Engineer: A tyrosine sits on a helix just ahead of a strand in our target, an HTH LytTR-type domain-containing protein from Flavobacteriaceae. The binder is a nanobody, numbered sequentially rather than by an antibody scheme.

The target: MTISGKNKSETLKIFESDFVFAKAQQNYVDVYYKTEIGIEQKTFRNTLSNIMKQLPKAWQVHRSYLVNLDYLTSLEGNARKRFMRISETEETIPISQVYYEALHKRLSN

The starting nanobody: QVQLVESGGGLVQVGGSLRLSCVVSGSVNSHSAMGWYRQAPGKRREMVADIGVAGRTTYAGSVKGRFTISRDNAKKTSYLQMNNVKPEDTGVYYCRLYPSDGYWGQGTQVTVSS

Predicted structure:
Amino acid sequence: MTISGKNKSETLKIFESDFVFAKAQQNYVDVYYKTEIGIEQKTFRNTLSNIMKQLPKAWQVHRSYLVNLDYLTSLEGNARKRFMRISETEETIPISQVYYEALHKRLSN
Amino acid sequence: QVQLVESGGGLVQVGGSLRLSCVVSGSVNSHSAMGWYRQAPGKRREMVADIGVAGRTTYAGSVKGRFTISRDNAKKTSYLQMNNVKPEDTGVYYCRLYPSDGYWGQGTQVTVSS
């Protein structure tokens, strides 16, 4: 699959299974993906919503985060602070309450 | 305070089948990845199979096509179906709960005999 920003010269070609997570910062989205040597990151000038449309395996868990659930290793925390851990990185990913119930139902089966 | 209890180990003949179970109890987070490891005498503990929270499975090459990991999230249980077992499958099988290195069961012995 191909991921691009609003600047068409910014492109990334990866397999769907290589997408790990994405993080929004203002007008930019950092996309993290698996390679032979580990996790790499590419930054796109775009919105999280537009990037998500290009990522078939993306699941939104926070207003600023998309995750490939295939990499999910644990859901942690409590009603005041929920987060997840994913394989391939030490980074924890916050889960907004707005997204938690749908995520929890998706994972309960 | 988390406990992992393996069961289903025992003696099995070459080419036979065995099903291992691992039940997680105690105060754990709602969802964690689970795995099975094994250790043969004189060897290091090695990964056999993992299953992610969303159900993705990963297998060691030596067991791919013969073993199947599954989970029942409602029962907090992981299963390892061992089919067409070989003498090299003999060892102590350990259940693991991610992400911590510290959450292991006590192990269940599997012995493959001719």
């Amino acid at each position: 699959m191909t991921i691009s920003g609003k600047n068409k010269s910014e492109t990334l070609k990866i397999f769907e299974s290589d997408f790990v997570f994405a993080k929004a910062q203002q007008n930019y989205v950092d996309v993290y993906y698996k390679t032979e040597i580990g996790i790499e990151q590419k930054t796109f000038r775009n919105t999280l919503s537009n990037i998500m449309k290009q990522l078939p395996k993306a699941w939104q868990v926070h207003r600023s985060y998309l995750v490939n659930l295939d990499y999910l290793t644990s859901l942690e925390g409590n009603a005041r602070k929920r987060f997840m851990r994913i394989s391939e990185t030490e980074e924890t990913i916050p889960i907004s309450q707005v997204y938690y119930e749908a995520l929890h139902k998706r994972l309960s089966n | 305070q988390v406990q992992l209890v393996e069961s289903g180990g025992g003696l099995v003949q070459v080419g036979g089948s065995l099903r291992l179970s691992c039940v997680v109890s105690g105060s754990v987070n709602s969802h964690s990845a689970m795995g099975w490891y094994r250790q043969a005498p004189g060897k290091r503990r090695e990964m056999v199979a993992d299953i992610g929270v969303a159900g993705r499975t990963t297998y060691a090459g030596s067991v791919k096509g013969r073993f199947t990991i599954s989970r029942d999230n409602a029962k907090k249980t992981s299963y390892l179906q061992m089919n067409n077992v070989k003498p090299e499958d003999t060892g102590v099988y350990y259940c693991r709960l991610y992400p911590s290195d510290g959450y292991w069961g006590q192990g269940t012995q599997v012995t493959v005999s001719s």

Analyst: Every structure and outcome here comes from prediction, with nothing measured in an assay. The starting nanobody has no reliable docked position. Each round is compared with the parent sequence, the best design up to that point.

Engineer: What does p.Tyr98Asn do in CDR3, where the tyrosine has no dependable contacts?

Analyst: Predicted affinity is lower. The binder's placement stays uncertain, so contacts cannot explain the drop.

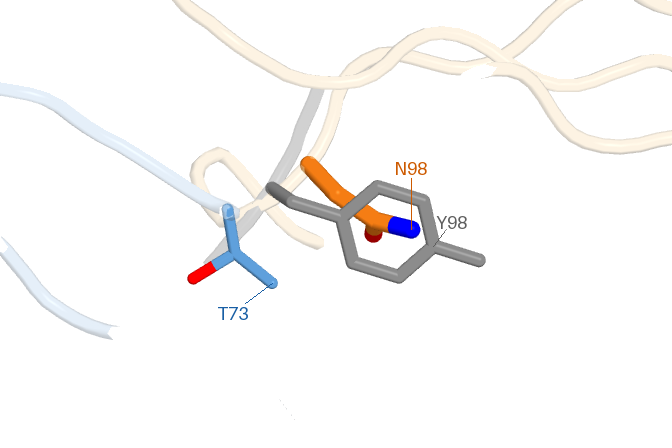
Substitution p.Tyr98Asn near target Thr73, with the old side chain gray, the new one orange and target residues blue. Here and below, any dashes link polar atoms that lie close in one sampled model; the description keeps to bonds found in a majority of the models.

Engineer: And p.Val53Pro in CDR2, also without known contacts?

Analyst: It ranks about level. Proline is modelled against target Leu72 and Thr73, but the parent sequence stays.

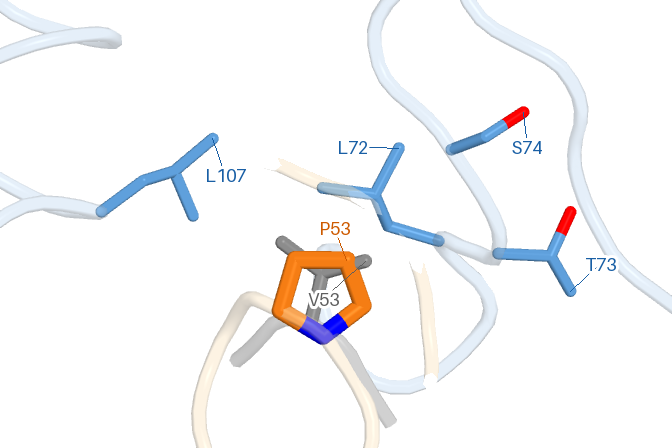
Substitution p.Val53Pro with target Leu72, Thr73, Ser74 and Leu107.

Engineer: In CDR1, His31 has no established partner either. What about p.His31Tyr?

Analyst: Predicted affinity is higher, and this becomes the parent sequence. Tyr31 lies against target Leu75, His104, Leu107 and Ser108, hydrogen bonds to His104, and pairs its backbone with that of Leu75. The larger ring probably anchors the loop between strand and helix.

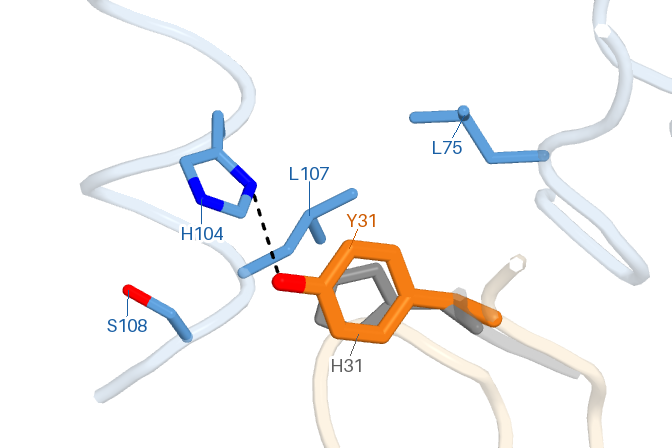
Substitution p.His31Tyr with target Leu75, His104, Leu107 and Ser108.

Engineer: How does p.Tyr31Ser fare at that position, with those contacts?

Analyst: It ranks far lower, and the docking becomes uncertain again. Serine keeps a hydroxyl but has no ring, which suggests that bulk and reach matter here.

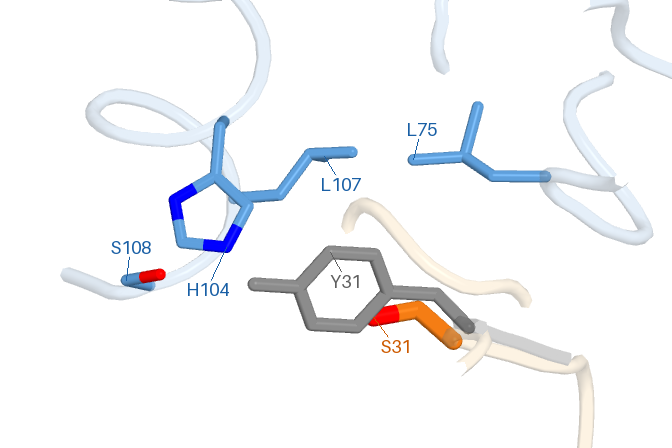
Substitution p.Tyr31Ser with target Leu75, His104, Leu107 and Ser108.

Engineer: Take p.Val53Ser/p.Arg56Asn. Val53 now pairs its backbone with target Leu72 and contacts Leu72, Thr73 and Leu107, while Arg56 rests against target Asp70.

Analyst: The predicted effect is strongly negative, leaving no trustworthy binding mode. Losing valine's nonpolar surface or arginine's reach could be responsible; this round cannot separate them.

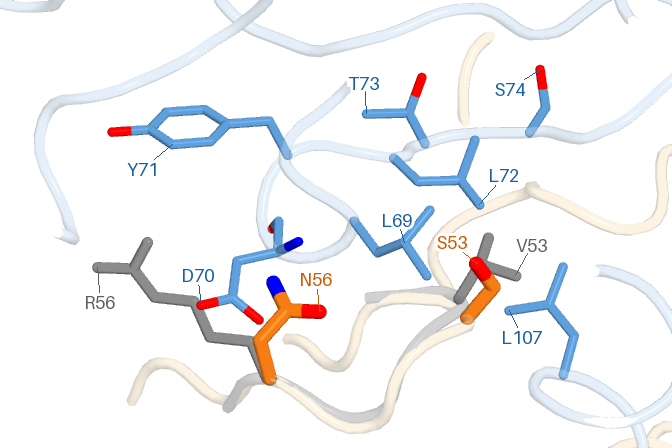
Substitutions p.Val53Ser/p.Arg56Asn, laid onto the parent's pose, with target Asp70, Leu72, Thr73 and Leu107.

Engineer: Pro99 in CDR3 only grazes target Ser74 and Arg85. What comes of p.Pro99Arg?

Analyst: Predicted affinity is essentially unchanged, so proline stays. Arg99 meets target Glu76, and binder Ser100 hydrogen bonds to that glutamate through backbone and side chain, yet these contacts bring no clear gain.

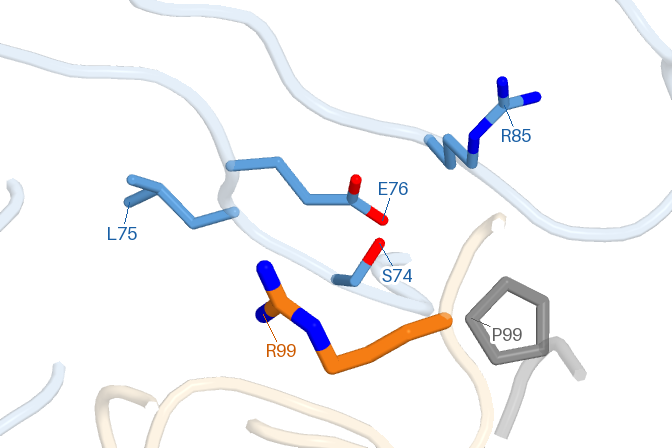
Substitution p.Pro99Arg with target Ser74, Glu76 and Arg85.

Engineer: What about p.Ser30Thr/p.Gly52Ala? Ser30 brushes target Leu75, and Gly52 brushes target Leu72.

Analyst: The pair is expected to hurt. Thr30 skims target Leu75 and Tyr100, Ala52 skims target Asp70 and Leu72, and binder Pro99 settles against target Arg85. Nothing there accounts for the loss.

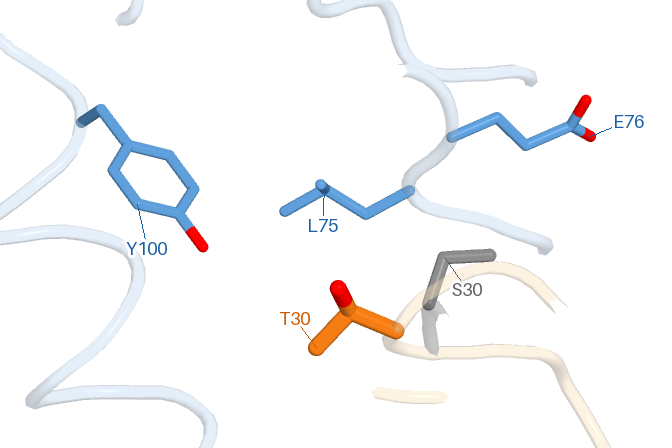
Substitution p.Ser30Thr with target Leu75, Glu76 and Tyr100.

Engineer: And p.Ser32Asn/p.Gly52Leu? Ser32 has just glancing contact with target Thr73 and Ser74, as Gly52 has with Leu72.

Analyst: This ranks higher, and both substitutions carry forward. Asn32 remains peripheral, while Leu52 lies against target Tyr71. Binder Arg56 also reaches Tyr71, though near the like charge of target Lys34. Covering the aromatic ring is a plausible benefit, but neither substitution is tested alone.

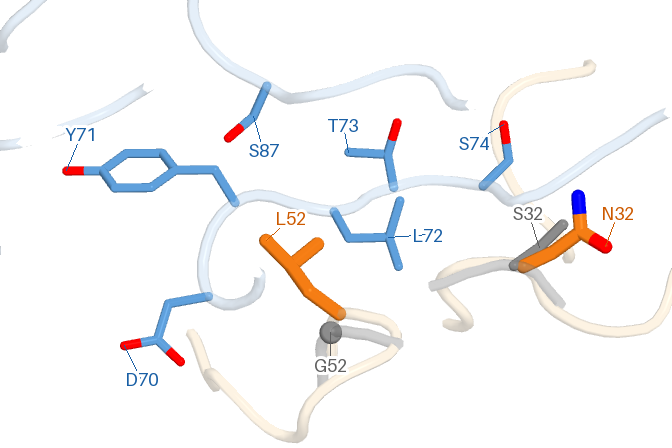
Substitutions p.Ser32Asn/p.Gly52Leu with target Tyr71, Leu72, Thr73 and Ser74.

Engineer: Val53 still has its backbone bond to target Leu72 and touches Leu72, Thr73 and Leu107. How does p.Val53Leu compare?

Analyst: Predicted affinity is much lower. Leucine keeps all of that and adds target Ser74, so the contacts offer no explanation. Perhaps valine's compact, beta-branched shape better suits a backbone paired with the target's.

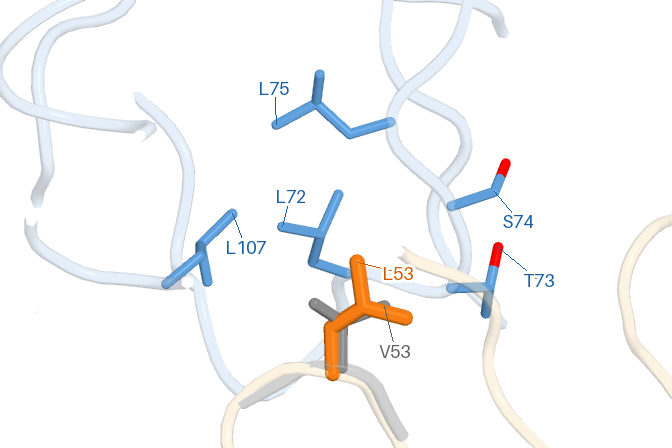
Substitution p.Val53Leu with target Leu72, Thr73, Ser74 and Leu107.

Engineer: What does p.Pro99Arg do in the current parent sequence, where proline lightly touches target Ser74, Glu76 and Arg85?

Analyst: Here the predicted effect is positive, and it is kept. Arg99 and binder Ser100 engage target Glu76 as before, and binder Asn29 gains a hydrogen bond to the backbone of target Leu75. Binder Tyr31, Val53 and Ala54 lose contact with target Ser108, Leu107 and Leu69, respectively. A positive charge suits a glutamate, but since the same substitution was neutral earlier, its value seems to depend on the surrounding residues.

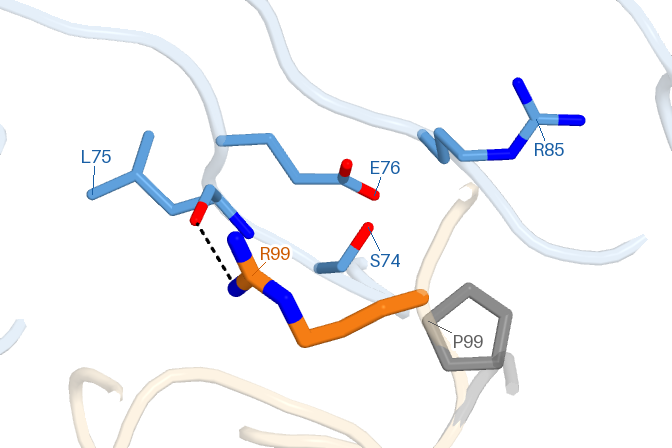
Substitution p.Pro99Arg with target Ser74, Leu75, Glu76 and Arg85.

Engineer: Consider p.Tyr31His/p.Arg56Tyr. Tyr31 pairs with the backbone of target Leu75 and contacts Leu75, His104 and Leu107; Arg56 lies on target Tyr71, near Lys34.

Analyst: The combination ranks far lower and cannot be placed reliably. Returning to histidine undoes an earlier gain and may be enough to explain this, so the effect of Tyr56 remains unknown.

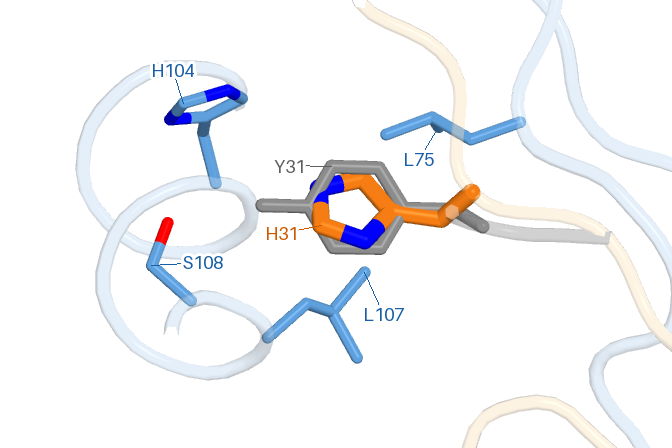
Substitution p.Tyr31His with target Leu75, His104, Leu107 and Ser108.

Engineer: And p.Val53Glu, where valine sits against target Leu72 and Thr73 with its backbone bond intact?

Analyst: It is expected to hurt badly, and no dependable docking remains. A long, charged side chain probably fits poorly where the two backbones come together.

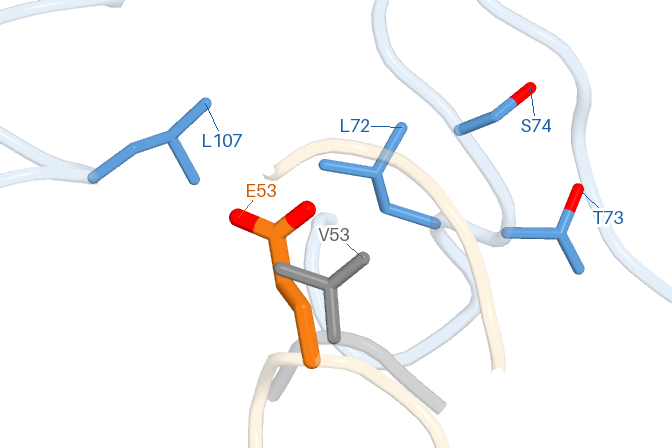
Substitution p.Val53Glu, laid onto the parent's pose, with target Leu72, Thr73, Ser74 and Leu107.

Engineer: Next door, Ala54 hardly reaches target Leu69 and Asp70. What does p.Ala54Leu give?

Analyst: Higher predicted affinity, and a new parent sequence. Leu54 nestles against target Leu69 and Leu107, likely covering a hydrophobic patch that alanine is too short to fill.

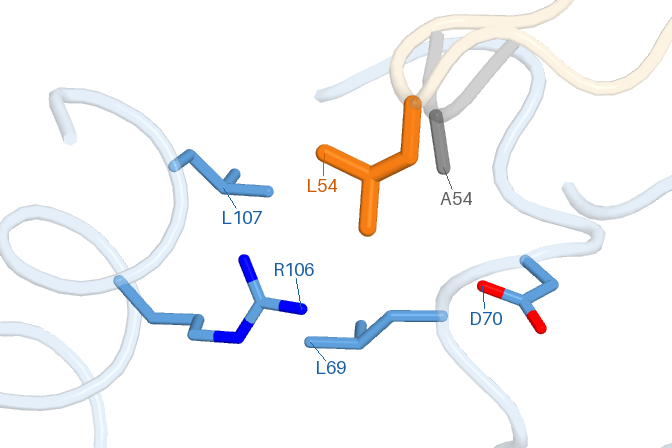
Substitution p.Ala54Leu with target Leu69, Asp70, Arg106 and Leu107.

Engineer: How about p.Asn32Trp/p.Arg56Gln? Asn32 grazes target Thr73 and Ser74. Arg56, still near target Lys34, both lies against and hydrogen bonds to Tyr71.

Analyst: Predicted affinity is far lower. Trp32 gains nothing, and Gln56 leaves Tyr71, only brushing target Asp70. The bond from binder Asn29 to target Leu75 goes, as does Arg99's contact with target Glu76. Arginine's hold on Tyr71 may outweigh the nearby like charge, although tryptophan's bulk could also cause the drop.

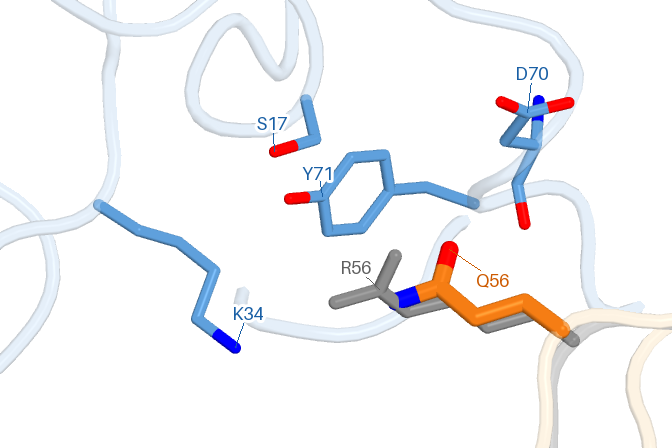
Substitution p.Arg56Gln with target Lys34, Asp70 and Tyr71.

Engineer: What happens with p.Leu54Trp/p.Arg99Tyr? Leu54 contacts target Leu69 and Leu107, and Arg99 contacts target Glu76.

Analyst: The predicted effect is large and negative. Trp54 keeps both leucines and adds target Arg106, and Tyr99 still meets Glu76, but binder Val53 comes away from target Thr73. Crowding at 54 or the lost charge at 99 might each contribute.

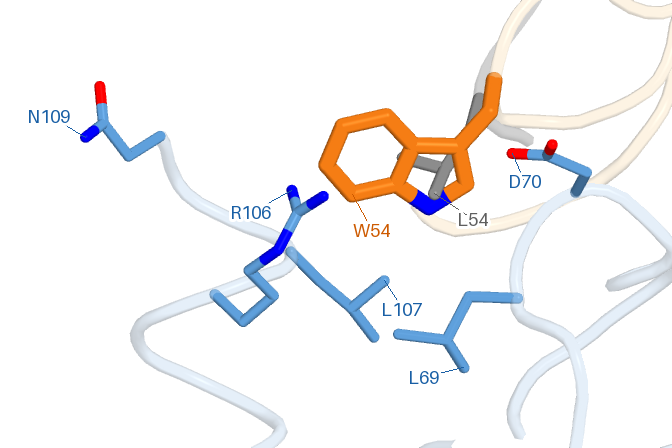
Substitution p.Leu54Trp with target Leu69, Arg106 and Leu107.

Engineer: And p.Leu54Tyr alone, at the position touching those two target leucines?

Analyst: It ranks much lower. Tyr54 keeps both contacts and hydrogen bonds to target Arg106, while binder Arg99 and Ser100 gain bonds to the target's Leu75 backbone and Arg85, respectively. These additions leave the loss unexplained, but taken with the tryptophan variant, it suggests that the patch prefers an aliphatic side chain to a large ring.

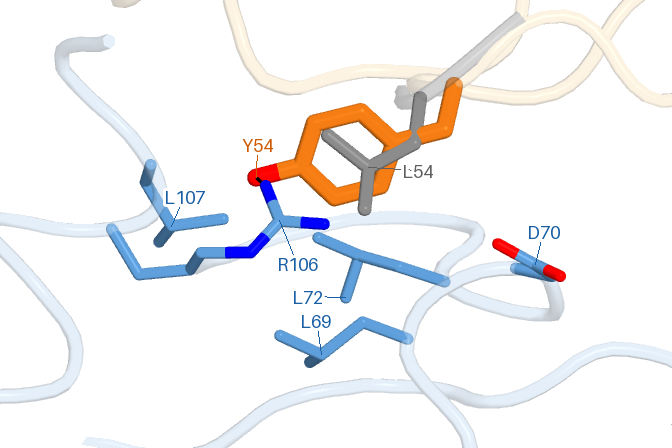
Substitution p.Leu54Tyr with target Leu69, Arg106 and Leu107.

Engineer: What about p.Val53Arg, given valine's backbone bond to target Leu72 and its contacts with Leu72 and Thr73?

Analyst: Predicted affinity is lower. Arg53 gives those up to lie against target Leu107 and hydrogen bond to its backbone. Binder Tyr31 loses its backbone pairing with target Leu75, though Arg99 gains a bond there, and Leu54 shifts from Leu107 toward target Asp70. The long side chain seems to disrupt the pairing along the target strand.

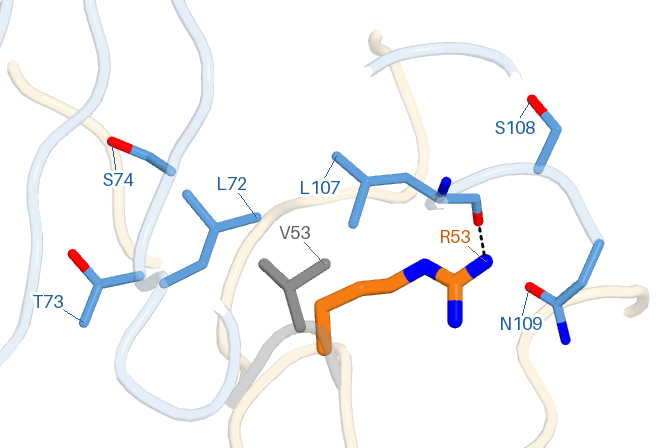
Substitution p.Val53Arg with target Leu72, Thr73 and Leu107.

Engineer: Which design ranks best overall?

Analyst: The one carrying p.His31Tyr/p.Ser32Asn/p.Gly52Leu/p.Ala54Leu/p.Pro99Arg. It ranks far above the start, with a confidently predicted interface.

Its sequence: QVQLVESGGGLVQVGGSLRLSCVVSGSVNSYNAMGWYRQAPGKRREMVADILVLGRTTYAGSVKGRFTISRDNAKKTSYLQMNNVKPEDTGVYYCRLYRSDGYWGQGTQVTVSS

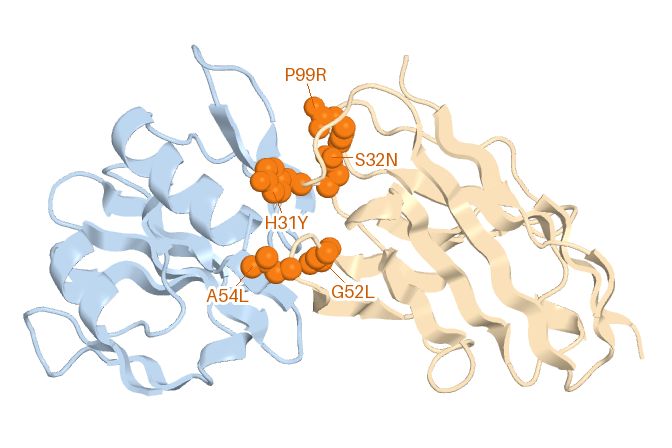
The final complex, with the target pale blue, the binder pale orange and side chains that differ from the start as orange spheres.

Engineer: So what does this target want from a binder?

Analyst: The predictions favor backbone pairing along the target's Leu72 to Leu75 stretch: binder Val53 with Leu72, Ala33 with Thr73 and Tyr31 with Leu75, whose backbone also bonds to Asn29.

Among binder side chains, they favor tyrosine at 31, against target Leu75, His104 and Leu107 and hydrogen bonded to Ser108, along with compact valine at 53 and leucine at 54 over target Leu69 and Leu107. Binder Leu52 and Arg56 cover target Tyr71, though neither is tested alone. Arg99, beside Ser100, suits target Glu76, but its predicted benefit appears only in the later background.

They disfavor serine or histidine at 31, longer or charged side chains at 53, and large aromatics at 54. Extra contacts alone are a poor guide, since several variants add them and still have lower predicted affinity.